Researcher: What surface of the target does this binder cover?

Modeller: It covers a short helix, the neighboring strands and some basic loops on the ribonuclease P protein component from Gammaproteobacteria. The binder is a helical minibinder of 93 residues. All structures and outcomes here are computed rather than measured, so real binding may differ.

Researcher: The target sequence is: MNSKQESVAHPETPSSYQQASNDFPKSNRLLTPNSYSHVFANAERFANRNWTLIVRPNEQDYPRLGLAIAKKQLQRAVWRNRVKRIAREAFRSHKQELSGYDIVVLGRKGMQDIDNKTLFDSFLHLIRKIQKSNLKTRPSKKRDAQNSKGNN

The starting binder is: DEEEEEERRRERRARRLAALAQRFVRIVLDFIFDPDDGSVDRRAREVRGEYRRLKKELDEEPDEELKKELKKRADFLIELFEEFIDDEEEEEQ

The two are predicted to dock like this:
Amino acid sequence: MNSKQESVAHPETPSSYQQASNDFPKSNRLLTPNSYSHVFANAERFANRNWTLIVRPNEQDYPRLGLAIAKKQLQRAVWRNRVKRIAREAFRSHKQELSGYDIVVLGRKGMQDIDNKTLFDSFLHLIRKIQKSNLKTRPSKKRDAQNSKGNN
Amino acid sequence: DEEEEEERRRERRARRLAALAQRFVRIVLDFIFDPDDGSVDRRAREVRGEYRRLKKELDEEPDEELKKELKKRADFLIELFEEFIDDEEEEEQ
Repeated sequence: MNSKQESVAHPETPSSYQQASNDFPKSNRLLTPNSYSHVFANAERFANRNWTLIVRPNEQDYPRLGLAIAKKQLQRAVWRNRVKRIAREAFRSHKQELSGYDIVVLGRKGMQDIDNKTLFDSFLHLIRKIQKSNLKTRPSKKRDAQNSKGNN
Repeated sequence: DEEEEEERRRERRARRLAALAQRFVRIVLDFIFDPDDGSVDRRAREVRGEYRRLKKELDEEPDEELKKELKKRADFLIELFEEFIDDEEEEEQ
């Protein structure tokens, strides 16, 4: 076994440029309580059996993710951390599809019993719903008359 | 002049309503981010009370477009909150 075998972690080489942009820097994160409040103040809900995503256009050319996996929904920290990890992975590998949106992820009770692939695929299902929604192309100028500068 | 005074009144009402709406956002977020045990029923009453207060203030707003927009946002938050506190049990029946 030589060092070339260790690059087998790149069996998806044709998508490696998408994986190279698959980092999760601070610019892709909601970092402050005000940024979460801004999202919730004027958002749309995209939900399925496993996930609820709270989504607001951000008028940028990149997406941002915030996580709000509540203790009352998933009482063990290991459960919450696993769900957060899956959400981050789905997000960072699909940032182009989510460009222009701020997204807050809520969990659902019972997610601890659902396997990684199912959780991941159900997140992607919501990514596609968001893409098809035309939400970021709708007029919204009136909603921020007193907050036109934004809270970030 | 009378037109400028009316404009100032509109601005004051709009600011007051925006502050009420922002407080409602904060109350919902405080519930979501800072869950606790034995106070869920009290927190739910507080959230529902604030929703009713905001809706009452909005019903009195003469600016129909502002009223419609803020009612839409308030209704979104209360529906999200109610779904959040209902567990994933079947609600369709």

Trial 1 changes the binder from F to W at position 76 and L to F at position 77. What happens?

Modeller: Predicted affinity falls sharply. In the binder's third helix, F76 lies against target A43, E44, R45 and I54, while L77 meets target F40. The variant has no reliable pose. Both replacements are larger, so crowding is plausible, though either could be responsible.

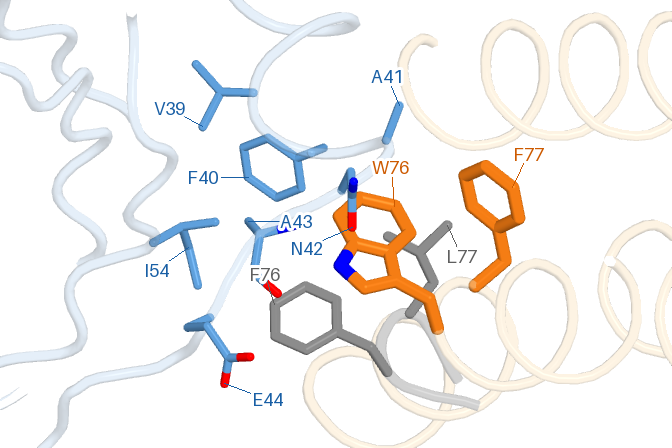
F to W at position 76 and L to F at position 77, overlaid on the earlier pose near target F40 and I54, with old side chains gray, new ones orange and target residues blue. Here and below, any dashes link polar atoms that lie close in one sampled model; the text follows the consensus of the predictions, so the two can differ.

Researcher: What about trial 2, R to M at position 73 and F to I at position 84?

Modeller: It ranks far lower than the start. From the third helix, binder R73 touches target N42, and binder F84 reaches target A70, K72 and Q73. The mutations remove a charge and an aromatic ring, but without a dependable pose, the cause is unclear.

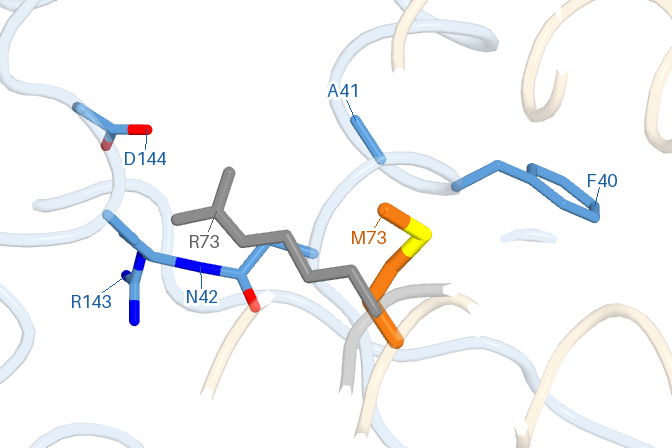
R to M at position 73, overlaid on the earlier pose near target F40, A41 and N42.

Researcher: Trial 3 has R to H at position 73 and F to T at position 84.

Modeller: This is computed to be strongly unfavorable, and the binder's placement is uncertain. Histidine has less reach toward target N42, and small, polar threonine may be a poor substitute for a ring against the target's loop.

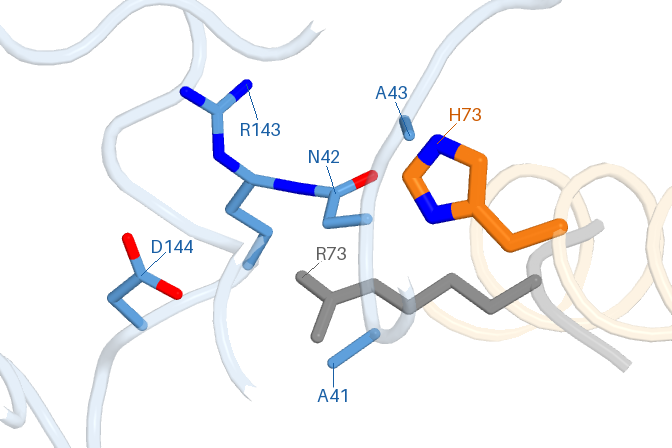
R to H at position 73, overlaid on the earlier pose near target A41, N42 and A43.

Researcher: And trial 4, R to K at position 73 with E to G at position 88?

Modeller: Predicted affinity falls steeply, with no trustworthy pose. Lysine keeps the positive charge, so that alone does not preserve the design. Glycine, however, also removes an acidic side chain in the binder's tail that rests against target K109.

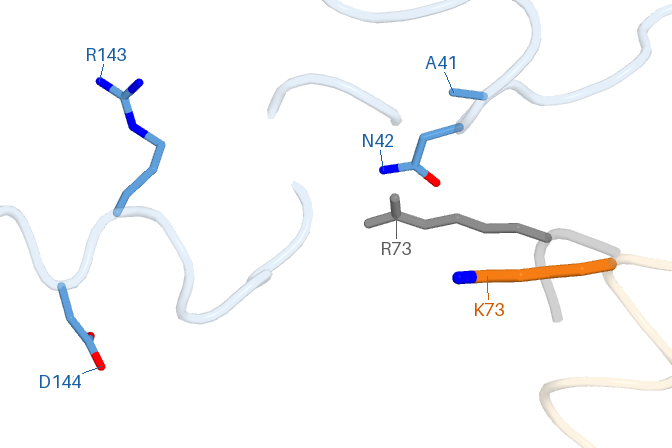
R to K at position 73, beside target A41, N42 and R143.

Researcher: Trial 5 pairs E to W at position 65 with R to E at position 73.

Modeller: It ranks far lower, leaving the start as the best design so far. Binder E65, in the third helix, has no lasting target contact, while the other mutation reverses a charge beside target N42. The new contacts cannot be reliably assigned.

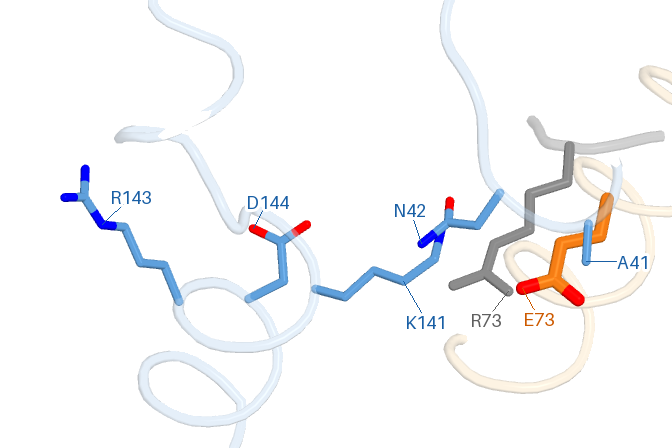
R to E at position 73, beside target N42, K141 and R143.

Researcher: How does trial 6 fare, with I to F at position 32 and E to G at position 89?

Modeller: Predicted affinity rises, and both mutations are carried forward. In the first helix, binder I32 touches target F40, whereas F32 also reaches target L106. Binder L80 loses its contact with F40, and tail position 89 has no steady contact either way. The ring probably fills this hydrophobic patch more fully, though its effect is not isolated.

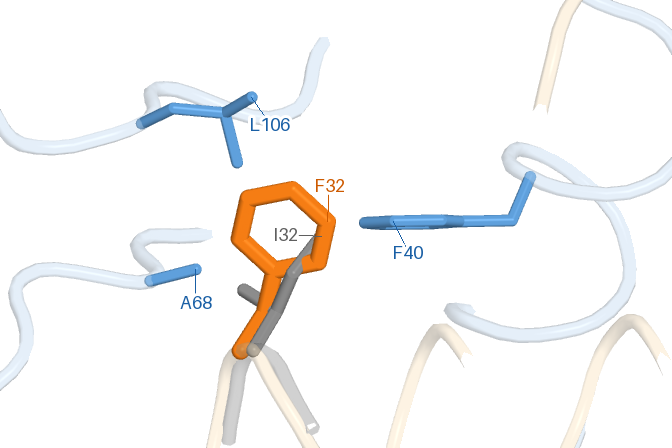
I to F at position 32, with target F40, A68 and L106.

Researcher: Trial 7 brings D to T at position 36 and V to A at position 40.

Modeller: The pair ranks lower than the best design so far. Binder D36, in a loop, grazes target K71 and K72, while T36 grazes only K72. In the binder's second helix, alanine loses the faint contact of V40 with that lysine. Removing an acid near lysines may weaken electrostatic attraction.

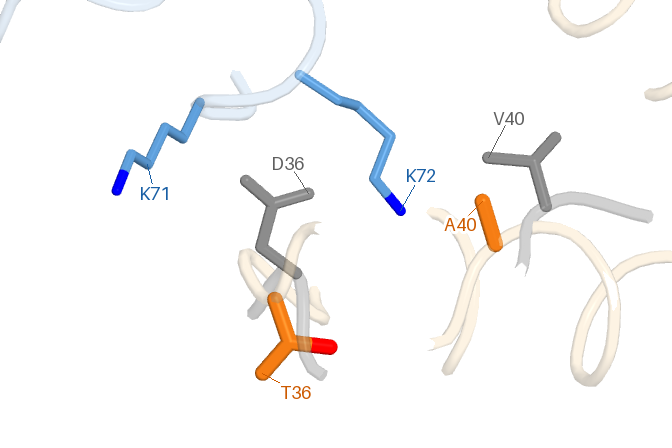
D to T at position 36 and V to A at position 40, near target K71 and K72.

Researcher: What of trial 8, E to V at position 65 and R to K at position 73?

Modeller: It is computed to be very unfavorable. Binder position 65 still has no stable contact, and K73 touches target N42 as arginine does. The contacts do not explain the drop.

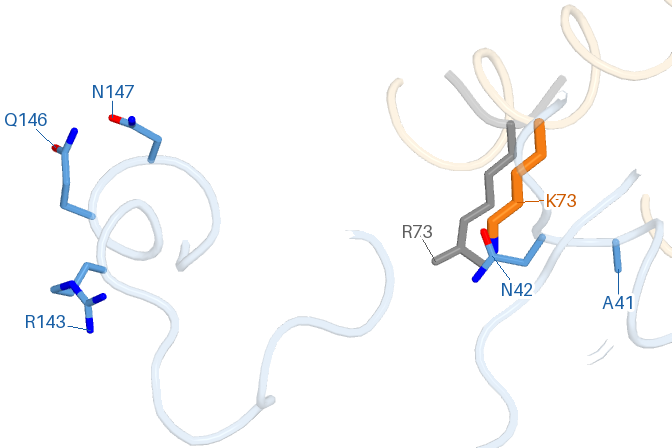
R to K at position 73, near target A41, N42 and R143.

Researcher: Trial 9 combines E to A at position 69 and L to S at position 80.

Modeller: Predicted affinity falls a long way, and no clear pose emerges. In the third helix, binder E69 only brushes target N42, but L80 sits against target I54 and L106. Serine would probably leave those nonpolar strand residues poorly covered.

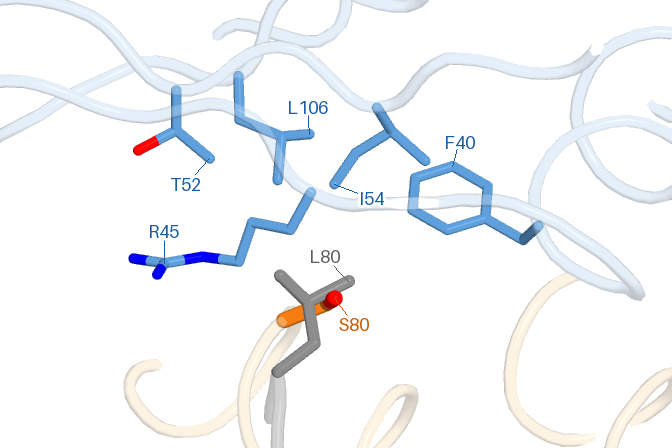
L to S at position 80, with target F40, I54 and L106.

Researcher: And trial 10, F to L at position 33 with K to R at position 72?

Modeller: This ranks higher and becomes the best design so far. In the first helix, binder L33 keeps the ring's contacts with target Y36 and A68. In the third, R72 gains a hydrogen bond to target N42, where lysine has no steady partner. Arginine's branched donor group may suit that amide, but either mutation could contribute.

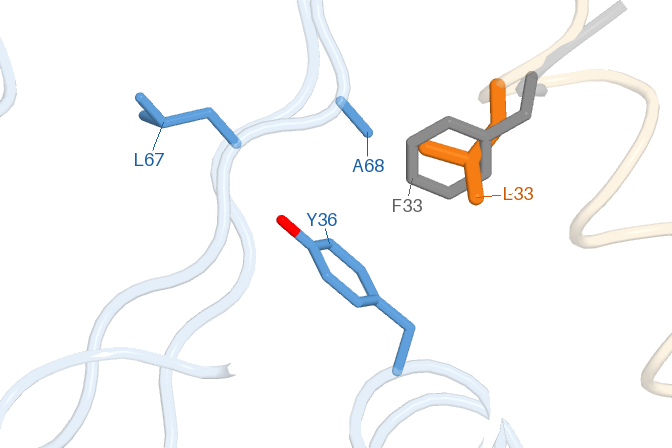
F to L at position 33, with target Y36, L67 and A68.

Researcher: Trial 11 has L to Y at position 80 and E to W at position 83.

Modeller: The result ranks far lower and cannot be placed with confidence. Beforehand, binder L80 covers target I54 and L106, and E83, a turn along the helix, forms a salt bridge with target R45. Large aromatics may crowd the strands, and tryptophan cannot keep the salt bridge.

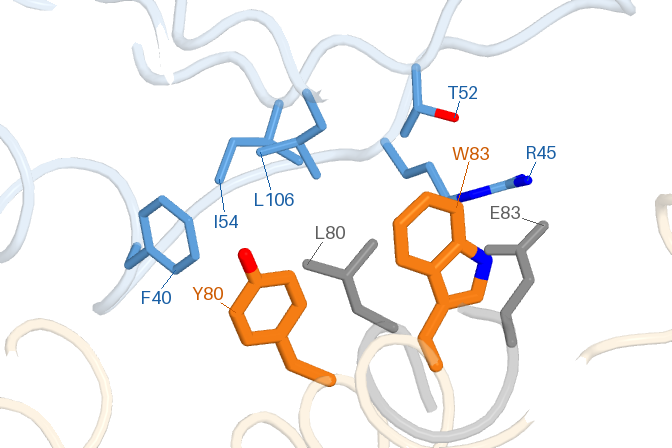
L to Y at position 80 and E to W at position 83, overlaid on the earlier pose near target R45, I54 and L106.

Researcher: What does trial 12 do, with L to R at position 29 and E to Q at position 65?

Modeller: Computed affinity falls heavily, and the pose is unresolved. Binder L29, in the first helix, nestles against target Y36, S37 and F40, while E65 has no regular partner. Burying a charge in that largely aromatic patch is likely to be costly.

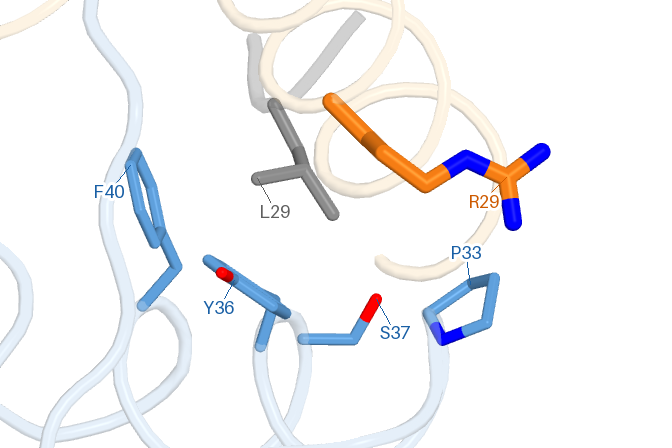
L to R at position 29, overlaid on the earlier pose near target Y36, S37 and F40.

Researcher: Trial 13 makes L to I at position 29 and D to N at position 34.

Modeller: It ranks much lower. Binder I29 loses leucine's contacts and merely skims target P33. In the binder's loop, asparagine loses the light contacts of D34 with target A70, K71 and K72. Binder L33 also leaves target A68, and binder R26 loses a hydrogen bond to target N34. Either altered branching or the missing charge might loosen this region.

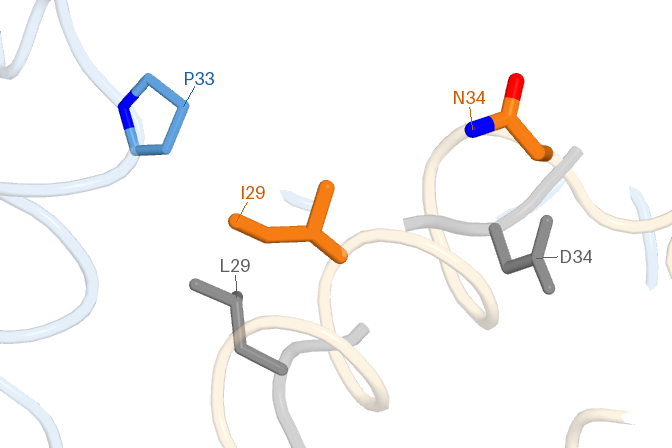
L to I at position 29 and D to N at position 34, with the old binder overlaid on the new pose near target P33.

Researcher: How about trial 14, P to A at position 35 and E to S at position 83?

Modeller: It is computed to be favorable, and both mutations are kept. Binder loop position 35 loses a glancing contact with target K71, and S83 hydrogen bonds to target R45 in place of the salt bridge. Binder R43 approaches the like charge of target K72, and binder R26 loses its bond to target N34. These contacts do not account for the gain.

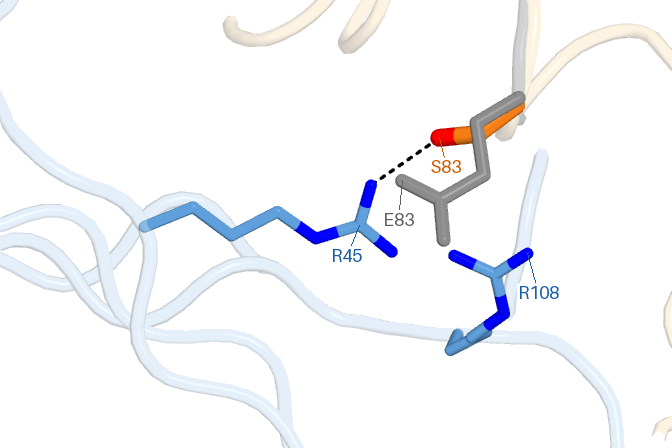
E to S at position 83, with target R45 and R108.

Researcher: Trial 15 pairs L to V at position 29 with S to E at position 83.

Modeller: Predicted affinity is about level, so neither is adopted. Binder V29 retains target Y36, S37 and F40, and E83 restores the salt bridge to target R45. Binder V40 and L80 gain contact with target K72 and F40, respectively, and binder R43 moves clear of K72, but binder F84 loses target T52 and L106. Gains and losses may cancel. Valine branches like isoleucine, so branching alone is unlikely to explain trial 13.

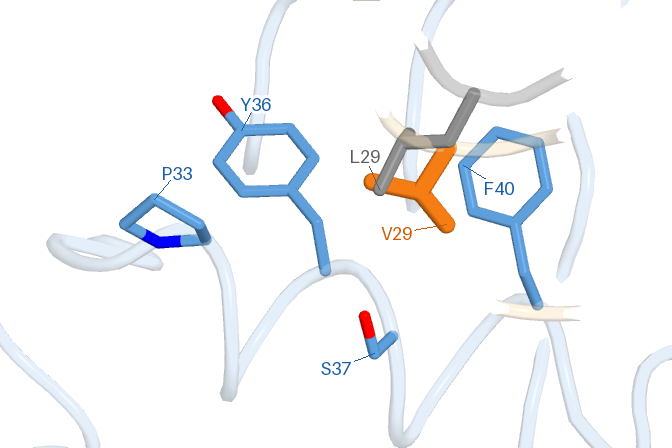
L to V at position 29, with target Y36, S37 and F40.

Researcher: And trial 16, L to Y at position 70 with I to Y at position 78?

Modeller: The ranking is essentially unchanged, and the best design so far stays. Neither third-helix position engages the target before or after. Elsewhere, the backbone of binder F31 bonds to target K72, binder L80 meets target R45, and binder R43 leaves K72, while binder D34 loses its bond to the backbone of target K71. These shifts may offset each other.

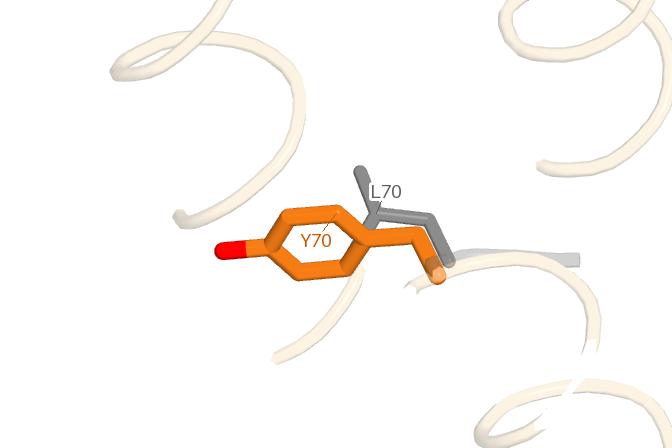
L to Y at position 70, with no target residue near enough to draw.

Researcher: Trial 17 has D to H at position 34 and R to V at position 73.

Modeller: Predicted affinity falls greatly, and the binder takes a different pose. Binder D34 touches target A70, hydrogen bonds to the K71 backbone and forms a salt bridge with K72, whereas H34 only grazes target R64. Binder position 73 moves from target N42 to Y36. The lost polar side chains may help set the orientation.

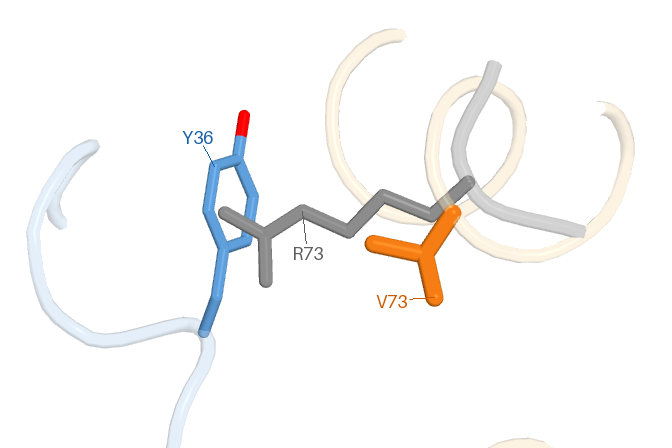
R to V at position 73, with the old binder overlaid on the new pose near target Y36.

Researcher: Which design is best overall?

Modeller: The one from trial 14, which ranks far higher than the start and has a confidently predicted interface. It carries I to F at position 32, F to L at position 33, P to A at position 35, K to R at position 72, E to S at position 83 and E to G at position 89.

Its sequence is: DEEEEEERRRERRARRLAALAQRFVRIVLDFFLDADDGSVDRRAREVRGEYRRLKKELDEEPDEELKKELKRRADFLIELFESFIDDEGEEEQ

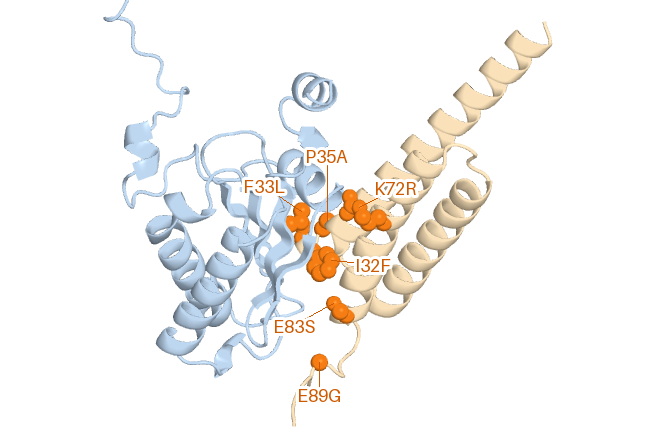
The final complex, with the target pale blue, the binder pale orange and side chains that differ from the start as orange spheres.

Researcher: What does this target want from a binder?

Modeller: The predictions favor fitted hydrophobic cover over target Y36, F40, I54 and L106. Binder V25, V28, L29, F32 and L33 supply it from one helix, and F76, L77, L80 and F84 from another. Around that patch, they favor polar partners: binder D34 by target K71 and K72, arginines at 72 and 73 by target N42, and serine or glutamate at 83 by target R45.

They disfavor designs with a charge at binder position 29, extra bulk at 76 and 77 or at 80 and 83, smaller side chains at 80 or 84, or lost acids at 34 or 36. Every variant replacing R73 also ranks far lower. Because the mutations all come in pairs, each preference for a single position remains an inference.